The binder covered a mostly helical surface of adenylate kinase from Sphingomonadaceae, where a hydrophobic patch lay among arginines and beside an acidic loop. Nothing was measured: every structure and outcome here came from a structure prediction model.

Target: MARGLCILVFGVSGVGKTSSCTDYVARHPEWLYLRASALLSDATGESAEALRTSSEDAILRNQRLLGVALKRARAGREASPVLIDAHAVIDNDRDLVTVPVDAVASLYADGIVLLELSATMLAARRAGSDRLRPTRSAYSLDRESRLESAAVRSYATALGIPFARGKVEGDFRLDPLIDELVRRRREHAS

Starting binder, a 65-residue minibinder: SSENMSPEDKELKTELFDIFFAYLGDPGNKELLKELIALAEEVKGKPGFKARVDFIEDHLESKSQ

Co-folded model of the target and the binder:
């Protein structure tokens, strides 16, 4: 039995990653849904909020756990495909910290999805939902989105894996993006 | 949580993962493995260490398969 696919879903906080991923796995129940923050929280015993707000050095060090944490989470279910909800850029309330490509490489992903939303819509969603973080200007959110996009594209290029992107608006669903990544993978694997 | 730990236990919790990270970067290093196992056993059962000890043990068990 073949090892299940691993698809990474990136996008800044508030873009709609969680709703998109949960909608997908509700309709495709053979998929495991994992969150990178939960993998690290389980490994370290720290809350996701404590991990997010740590120093840059601590954030970077903890990302080194991702590959081991994923392998642990998949143990006994290696044939199941997995959808991993992740960030390339982490806001620790002081700075934006980019996840190094080596941490992403450790996941052995078969494809990468980048979810996007306009800075205006992103600002509206964050203002309506939250909570503990300082309000960010549309300019700052646009900068964060551009850094996320640049990092994700850099991962796809450096690791030689298929990349797809989509705007989370209207009746958005992950299905076409995942189908395209699966199709590209099959053509390469021949 | 780390918020309620003594300063000494916070240092041990950090040291445990410092050794674990070193081991992950050099998994053939028998001295690092011995240090890792020894510290994990020392802190096993202390409040606040379960997640890290379990994670380390699960990793080491998976390698012995």
């Amino acid at each position: 039995m073949a090892r299940g696919l691993c698809i990474l879903v990136f996008g800044v906080s508030g873009v709609g990653k969680t709703s998109s991923c949960t909608d997908y796995v509700a309709r495709h129940p053979e998929w495991l849904y994992l969150r990178a923050s939960a993998l690290l929280s389980d490994a370290t015993g720290e809350s996701a909020e404590a991990l997010r707000t740590s120093s840059e050095d601590a954030i970077l060090r903890n990302q080194r756990l991702l590959g081991v944490a994923l392998k642990r989470a998949r143990a006994g279910r290696e044939a199941s495909p997995v959808l991993i909800d992740a960030h390339a850029v982490i806001d620790n309330d002081r700075d934006l910290v980019t996840v190094p490509v080596d941490a992403v490489a450790s996941l052995y992903a078969d494809g990468i999805v980048l979810l996007e939303l306009s800075a205006t819509m992103l600002a509206a969603r964050r203002a309506g939902s939250d909570r503990l973080r300082p309000t960010r200007s549309a300019y700052s959110l646009d900068r964060e989105s551009r850094l996320e996009s640049a990092a994700v594209r850099s991962y796809a290029t450096a690791l030689g894996i298929p990349f797809a992107r989509g705007k989370v608006e209207g009746d958005f669903r992950l299905d076409p993006l995942i189908d395209e990544l699966v199709r590209r993978r099959r053509e390469h694997a021949s | 949580s780390s918020e309620n730990m003594s300063p000494e236990d916070k240092e041990l919790k950090t040291e445990l993962f410092d050794i674990f990270f070193a081991y992950l970067g050099d998994p053939g290093n028998k001295e690092l493995l011995k240090e890792l196992i020894a510290l994990a056993e020392e802190v096993k059962g202390k409040p606040g260490f379960k997640a890290r000890v379990d994670f380390i043990e699960d990793h080491l068990e998976s390698k012995s398969q």

The binder's first helix laid Phe17, Phe20 and Phe21 against target Leu65, while Phe55 and His59 from its third helix met target Val68. Around these, binder Lys13 and Arg52 formed salt bridges with target Glu46, Asp18 with target Arg61, and Asp58 with target Arg72.

## Candidate 1: K13L, G48D

In this binder, K13L with G48D was predicted to reduce binding sharply, and the model could not place it reliably. Leucine could not have kept Lys13's salt bridge to target Glu46. Gly48 had no steady target contact, but replacing a loop glycine may have strained the binder itself.

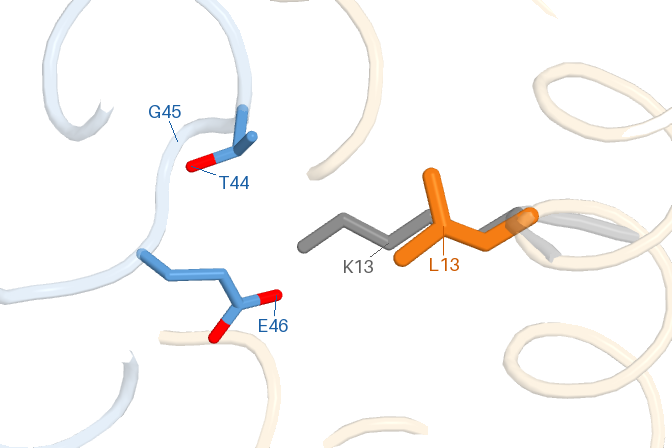
K13L overlaid on the earlier pose near target Thr44, Gly45 and Glu46, with the old side chain gray, the new one orange and target residues blue. Throughout, dashed lines are the polar contacts of just the one model drawn; the description keeps to bonds found in a majority of the models.

## Candidate 2: S2E, L24M, S64A

The model said S2E, L24M and S64A left the interface about as strong as before. Binder position 2 lost its hydrogen bond to target Glu46, and Met24 only grazed target Arg64, Leu65 and Val68, whereas leucine had packed against Val68. Binder position 64 stayed out of contact. The substitutions seemed tolerated but were not kept.

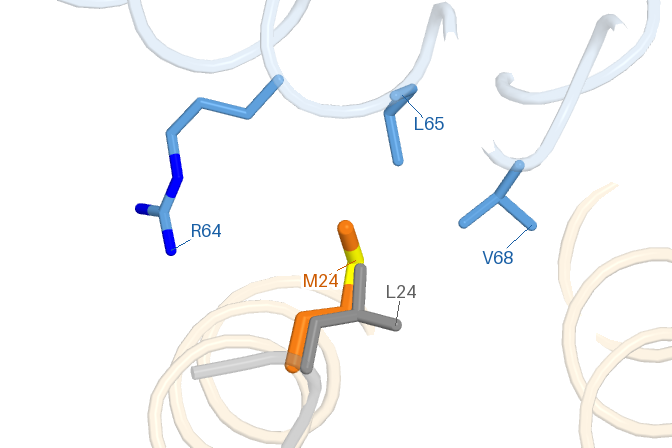
L24M beside target Arg64, Leu65 and Val68.

## Candidate 3: S2E, F17Y, L24M

Where S2E, F17Y and L24M were made, predicted affinity slipped. Tyr17 kept the phenylalanine's packing against target Thr44 and Leu65 and added a hydrogen bond to the Ala43 backbone. Met24 shifted onto target Leu65, and Glu2 sat near the like-charged target Glu46.

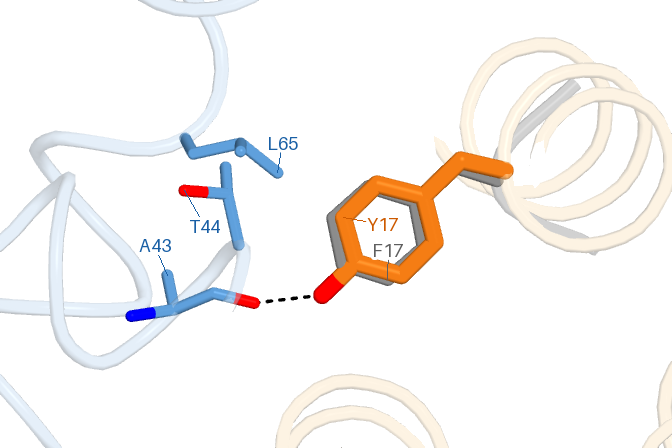
F17Y beside target Ala43, Thr44 and Leu65.

## Candidate 4: F17Y, L24M

F17Y with L24M was also predicted to reduce binding. Tyr17 again hydrogen-bonded to target Ala43, but now packed against Ala43 and Thr44, leaving Leu65, which Met24 contacted. With Ser2 intact, suspicion fell on the tyrosine, whose hydroxyl may have cost more to bury than its hydrogen bond repaid.

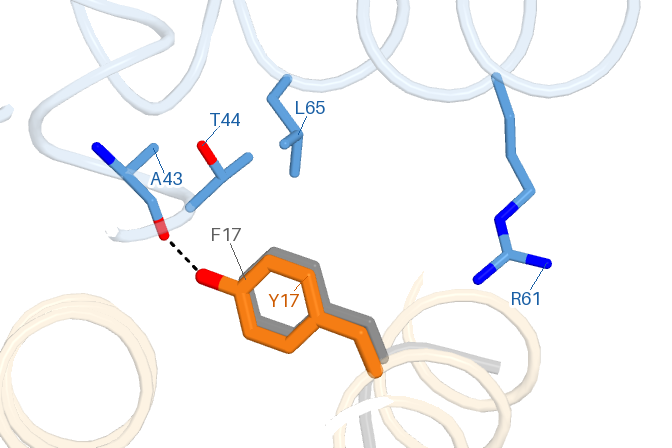
F17Y among target Ala43, Thr44, Arg61 and Leu65.

## Candidate 5: D54K, F55Y

The model said D54K with F55Y greatly weakened the interface, leaving no trustworthy pose. Phe55 had nestled among target Ala43, Val68, Ala69 and Arg72, a largely nonpolar site that may not have accommodated a hydroxyl. D54K also put a positive charge where aspartate had brushed Arg72, so either could have been responsible.

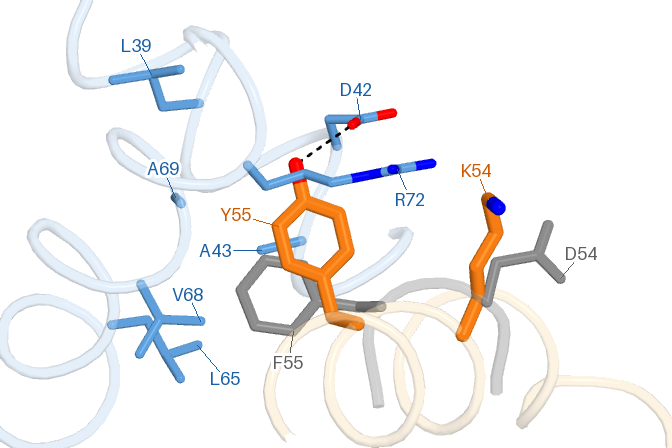
F55Y and D54K near target Ala43, Val68, Ala69 and Arg72.

## Candidate 6: F20I, F21I

With F20I and F21I, predicted affinity fell steeply and the docking became uncertain. Both rings had covered target Leu65, and Phe21 had also lain against Arg61 and Arg64. Isoleucine is hydrophobic too, but its shorter, branched shape probably could not cover the same surface.

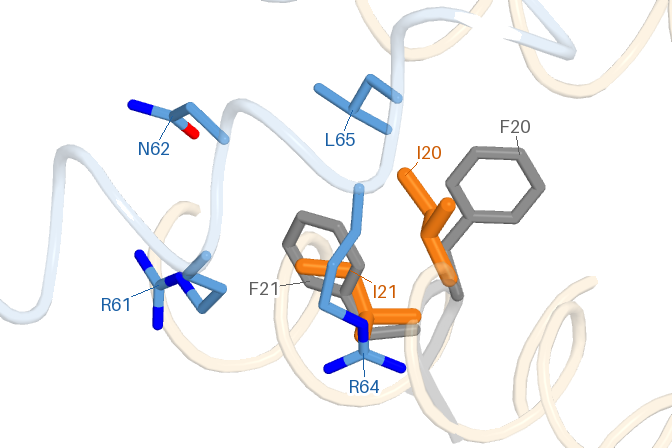
F21I and F20I overlaid on the earlier pose near target Arg61, Arg64 and Leu65.

## Candidate 7: K13L, D18W, D58E

K13L, D18W and D58E together were predicted to cut binding severely, with no dependable placement. The first two removed the charges paired with target Glu46 and Arg61, and the third lengthened the partner of target Arg72. Disturbing so much charge pairing at once was plausibly too costly.

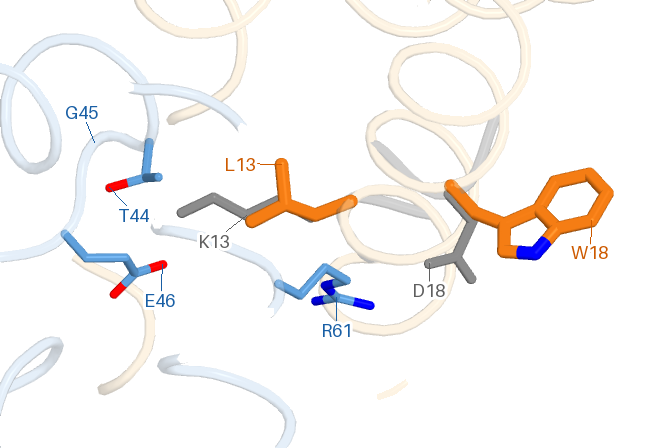
K13L and D18W overlaid on the earlier pose near target Glu46 and Arg61.

## Candidate 8: K13G, D54N

The model said K13G with D54N weakened the interface. Gly13 lost the salt bridge to target Glu46, while Asn54 skimmed target Arg72 as aspartate had. Binder Phe20 gained packing against target Val68, apparently too little to offset the lost charge pair or glycine's tendency to loosen a helix.

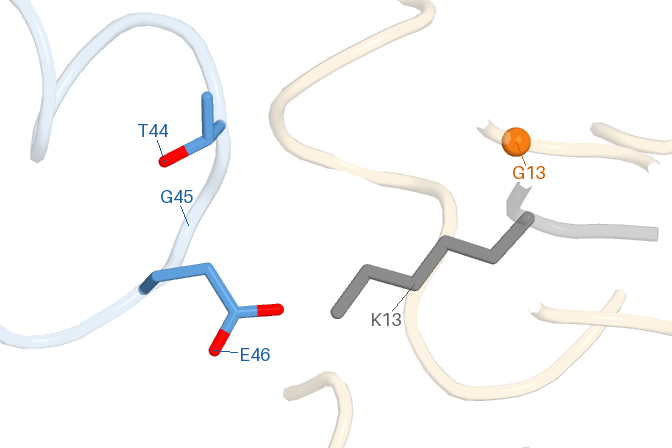
K13G near target Thr44, Gly45 and Glu46.

## Candidate 9: L24Y, A51P, R52H

Where L24Y, A51P and R52H were made, predicted affinity plunged and no convincing complex emerged. Arg52 had packed against target Thr44, hydrogen-bonded to its backbone and paired with Glu46, a job for which histidine is short and mostly uncharged. Proline may also have distorted the binder's third helix, and tyrosine added bulk by target Val68.

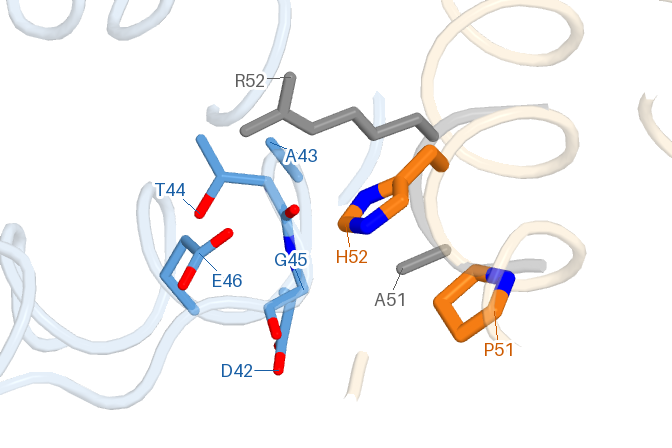
R52H and A51P overlaid on the earlier pose beside target Asp42 through Glu46.

## Candidate 10: S2Y, F17Q, R52Q

In this binder, S2Y, F17Q and R52Q were expected to reduce binding drastically, and the pose was unreliable. Gln17 replaced a ring that had packed against target Thr44 and Leu65 with a polar side chain. Target Glu46 also lost both its serine partner and Arg52's charge, so the blame could not be divided.

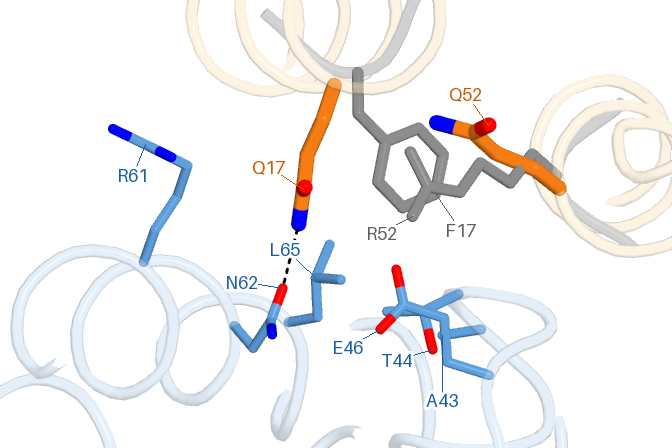
F17Q and R52Q near target Thr44, Glu46 and Leu65.

## Candidate 11: K13R, R52Q

The model said K13R with R52Q badly weakened the interface, again without a settled pose. Both original residues had paired with target Glu46. Position 13 stayed positive while position 52 became neutral, making R52Q the likelier cause.

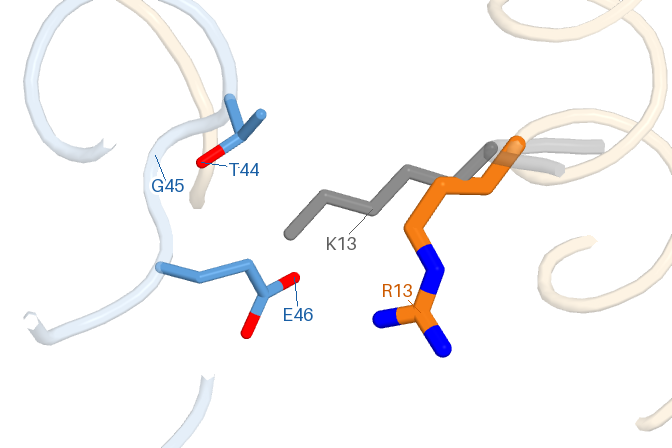
K13R overlaid on the earlier pose near target Thr44, Gly45 and Glu46.

## Candidate 12: F21M, R52K

With F21M and R52K, predicted affinity dropped far and the binder's position was unresolved. Methionine lacked the flat ring that had rested on target Arg61, Arg64 and Leu65. Lysine kept the charge facing target Glu46 but offered less scope for hydrogen bonding than arginine.

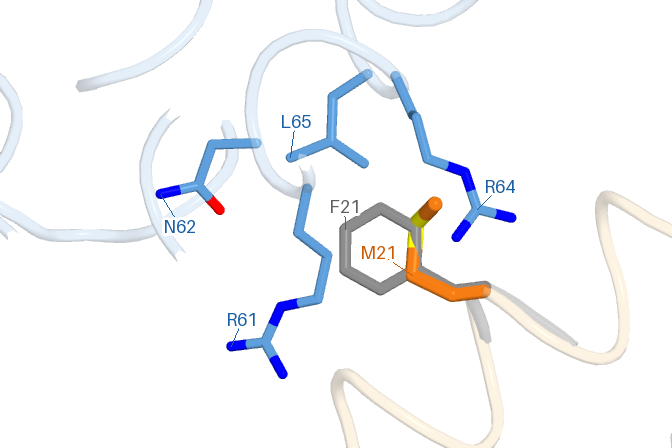
F21M overlaid on the earlier pose near target Arg61, Arg64 and Leu65.

## Candidate 13: S2R, R52K

S2R with R52K was predicted to reduce binding. Arg2 lost serine's hydrogen bond to target Glu46, but Lys52 reproduced arginine's contacts with target Thr44 and Glu46, and binder Thr14 gained a backbone hydrogen bond to target Arg61. These contacts did not readily explain the decline. They did suggest that F21M had contributed to the previous candidate's larger loss.

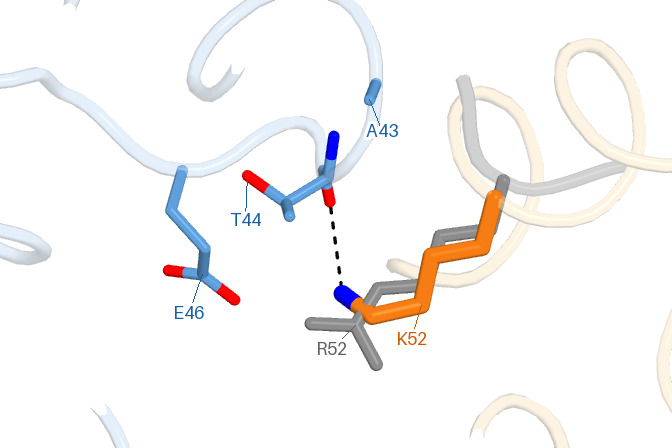
R52K beside target Ala43, Thr44 and Glu46.

## Candidate 14: F21D, R52V

The model said F21D with R52V weakened the interface greatly. Asp21 still met target Arg61 and formed a salt bridge with Arg64, but abandoned Leu65. Val52 only brushed target Ala43 and Thr44, losing the hydrogen bond and the Glu46 salt bridge. New contacts from binder Lys13 to target Thr44 and from Phe17 to target Arg61 evidently could not compensate.

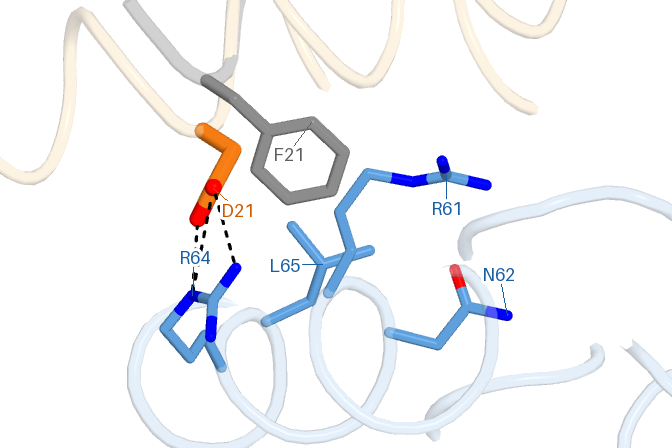
F21D beside target Arg61, Arg64 and Leu65.

## Candidate 15: S2E, L24M, G25D

Where S2E, L24M and G25D were made, predicted affinity climbed, and this became the best design so far. Gly25 had made no steady contact, but Asp25 formed a salt bridge with target Arg64. Met24 packed against target Val68 as leucine had, and Glu2 sat near the like-charged target Glu46. Since S2E and L24M had brought no gain in candidate 2, Asp25 was the probable source: it engaged Arg64 while leaving Phe21 in place.

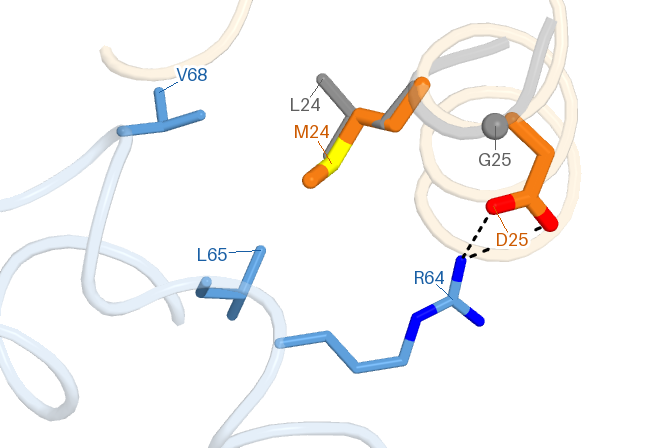
L24M and G25D beside target Arg64, Leu65 and Val68.

## Candidate 16: L32K, K63E

Added to that binder, L32K and K63E were predicted to boost binding, giving a new best design so far with all five substitutions. Neither position touched the target steadily before or after, so contacts did not explain the gain. An effect on the binder's own fold or charge was possible.

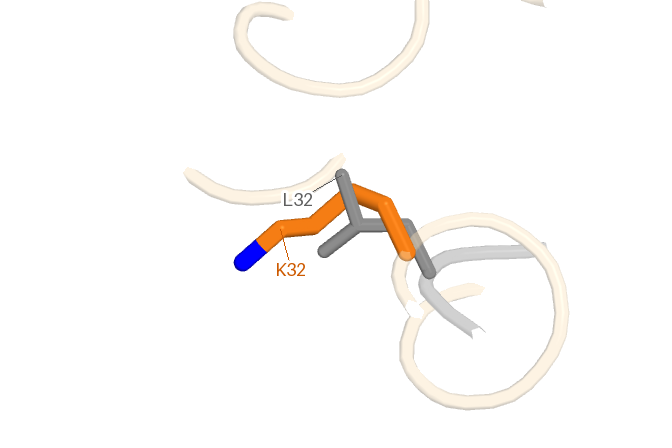
L32K, with no target residue close enough to be drawn.

## Candidate 17: F20Y, F55M, S62N

The model said F20Y, F55M and S62N made the interface much weaker than in candidate 16. Tyr20 still packed against target Leu65, and Met55 met the same target residues as phenylalanine: Ala43, Leu65, Val68, Ala69 and Arg72. Asn62 packed against target Lys71, which serine had only grazed, while binder Phe17 lost target Ala43. So little change hardly explained the fall, though methionine may have filled its site less snugly.

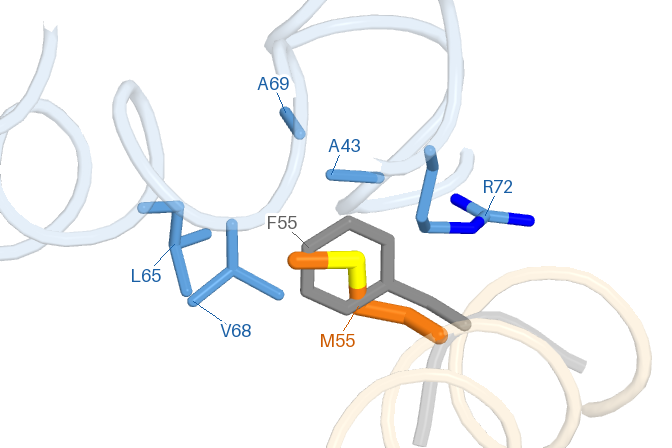
F55M among target Ala43, Leu65, Val68, Ala69 and Arg72.

## Candidate 18: K13R, M24R, S62E

With K13R, M24R and S62E, predicted affinity slipped below that of candidate 16. Arg13 kept the salt bridge to target Glu46 and added packing there, and Glu62 packed against target Lys71. Arg24, however, gave up target Val68 and hydrogen-bonded to the backbone of target Arg64, bringing like charges together. That exchange seemed the likeliest cost.

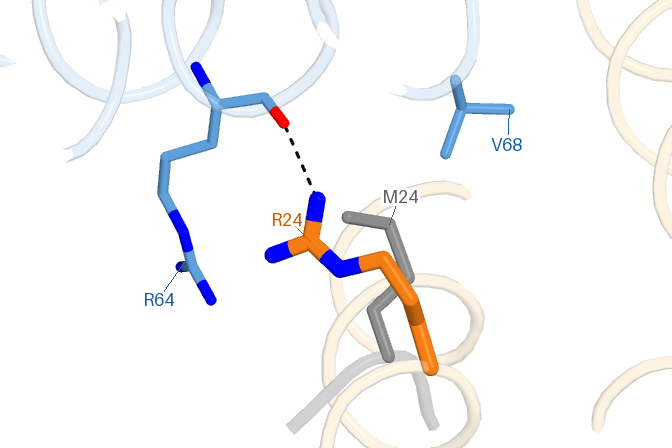
M24R beside target Arg64 and Val68.

## The best design and its interface

Candidate 16 was the best overall, carrying S2E, L24M, G25D, L32K and K63E, and its interface was predicted with confidence.

Its sequence: SEENMSPEDKELKTELFDIFFAYMDDPGNKEKLKELIALAEEVKGKPGFKARVDFIEDHLESESQ

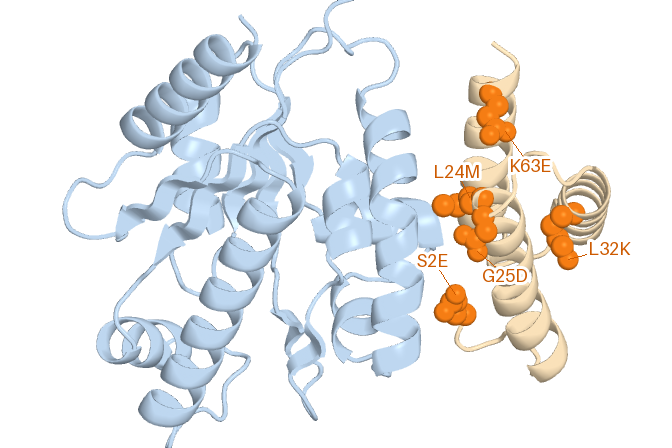
The whole final complex, with the target pale blue, the binder pale orange and side chains that differ from the start as orange spheres.

No substitution was tested alone, so the lessons at each position were inferences. The predictions favored phenylalanines at binder positions 17, 20, 21 and 55, covering the target patch formed by Ala43, Thr44, Leu65, Val68 and Ala69, with leucine or methionine at 24 and His59 beside Val68. Around that core they favored complementary charges: Arg52 and a positive residue at 13 for target Glu46, and aspartates at 18, 25 and 58 for target Arg61, Arg64 and Arg72, respectively.

They argued against swapping the rings for aliphatic or polar side chains, even tyrosine, against replacing Arg52 or removing the charge at 13, and against putting a positive charge near target Arg64. An added polar contact looked most useful when it left the hydrophobic packing in place.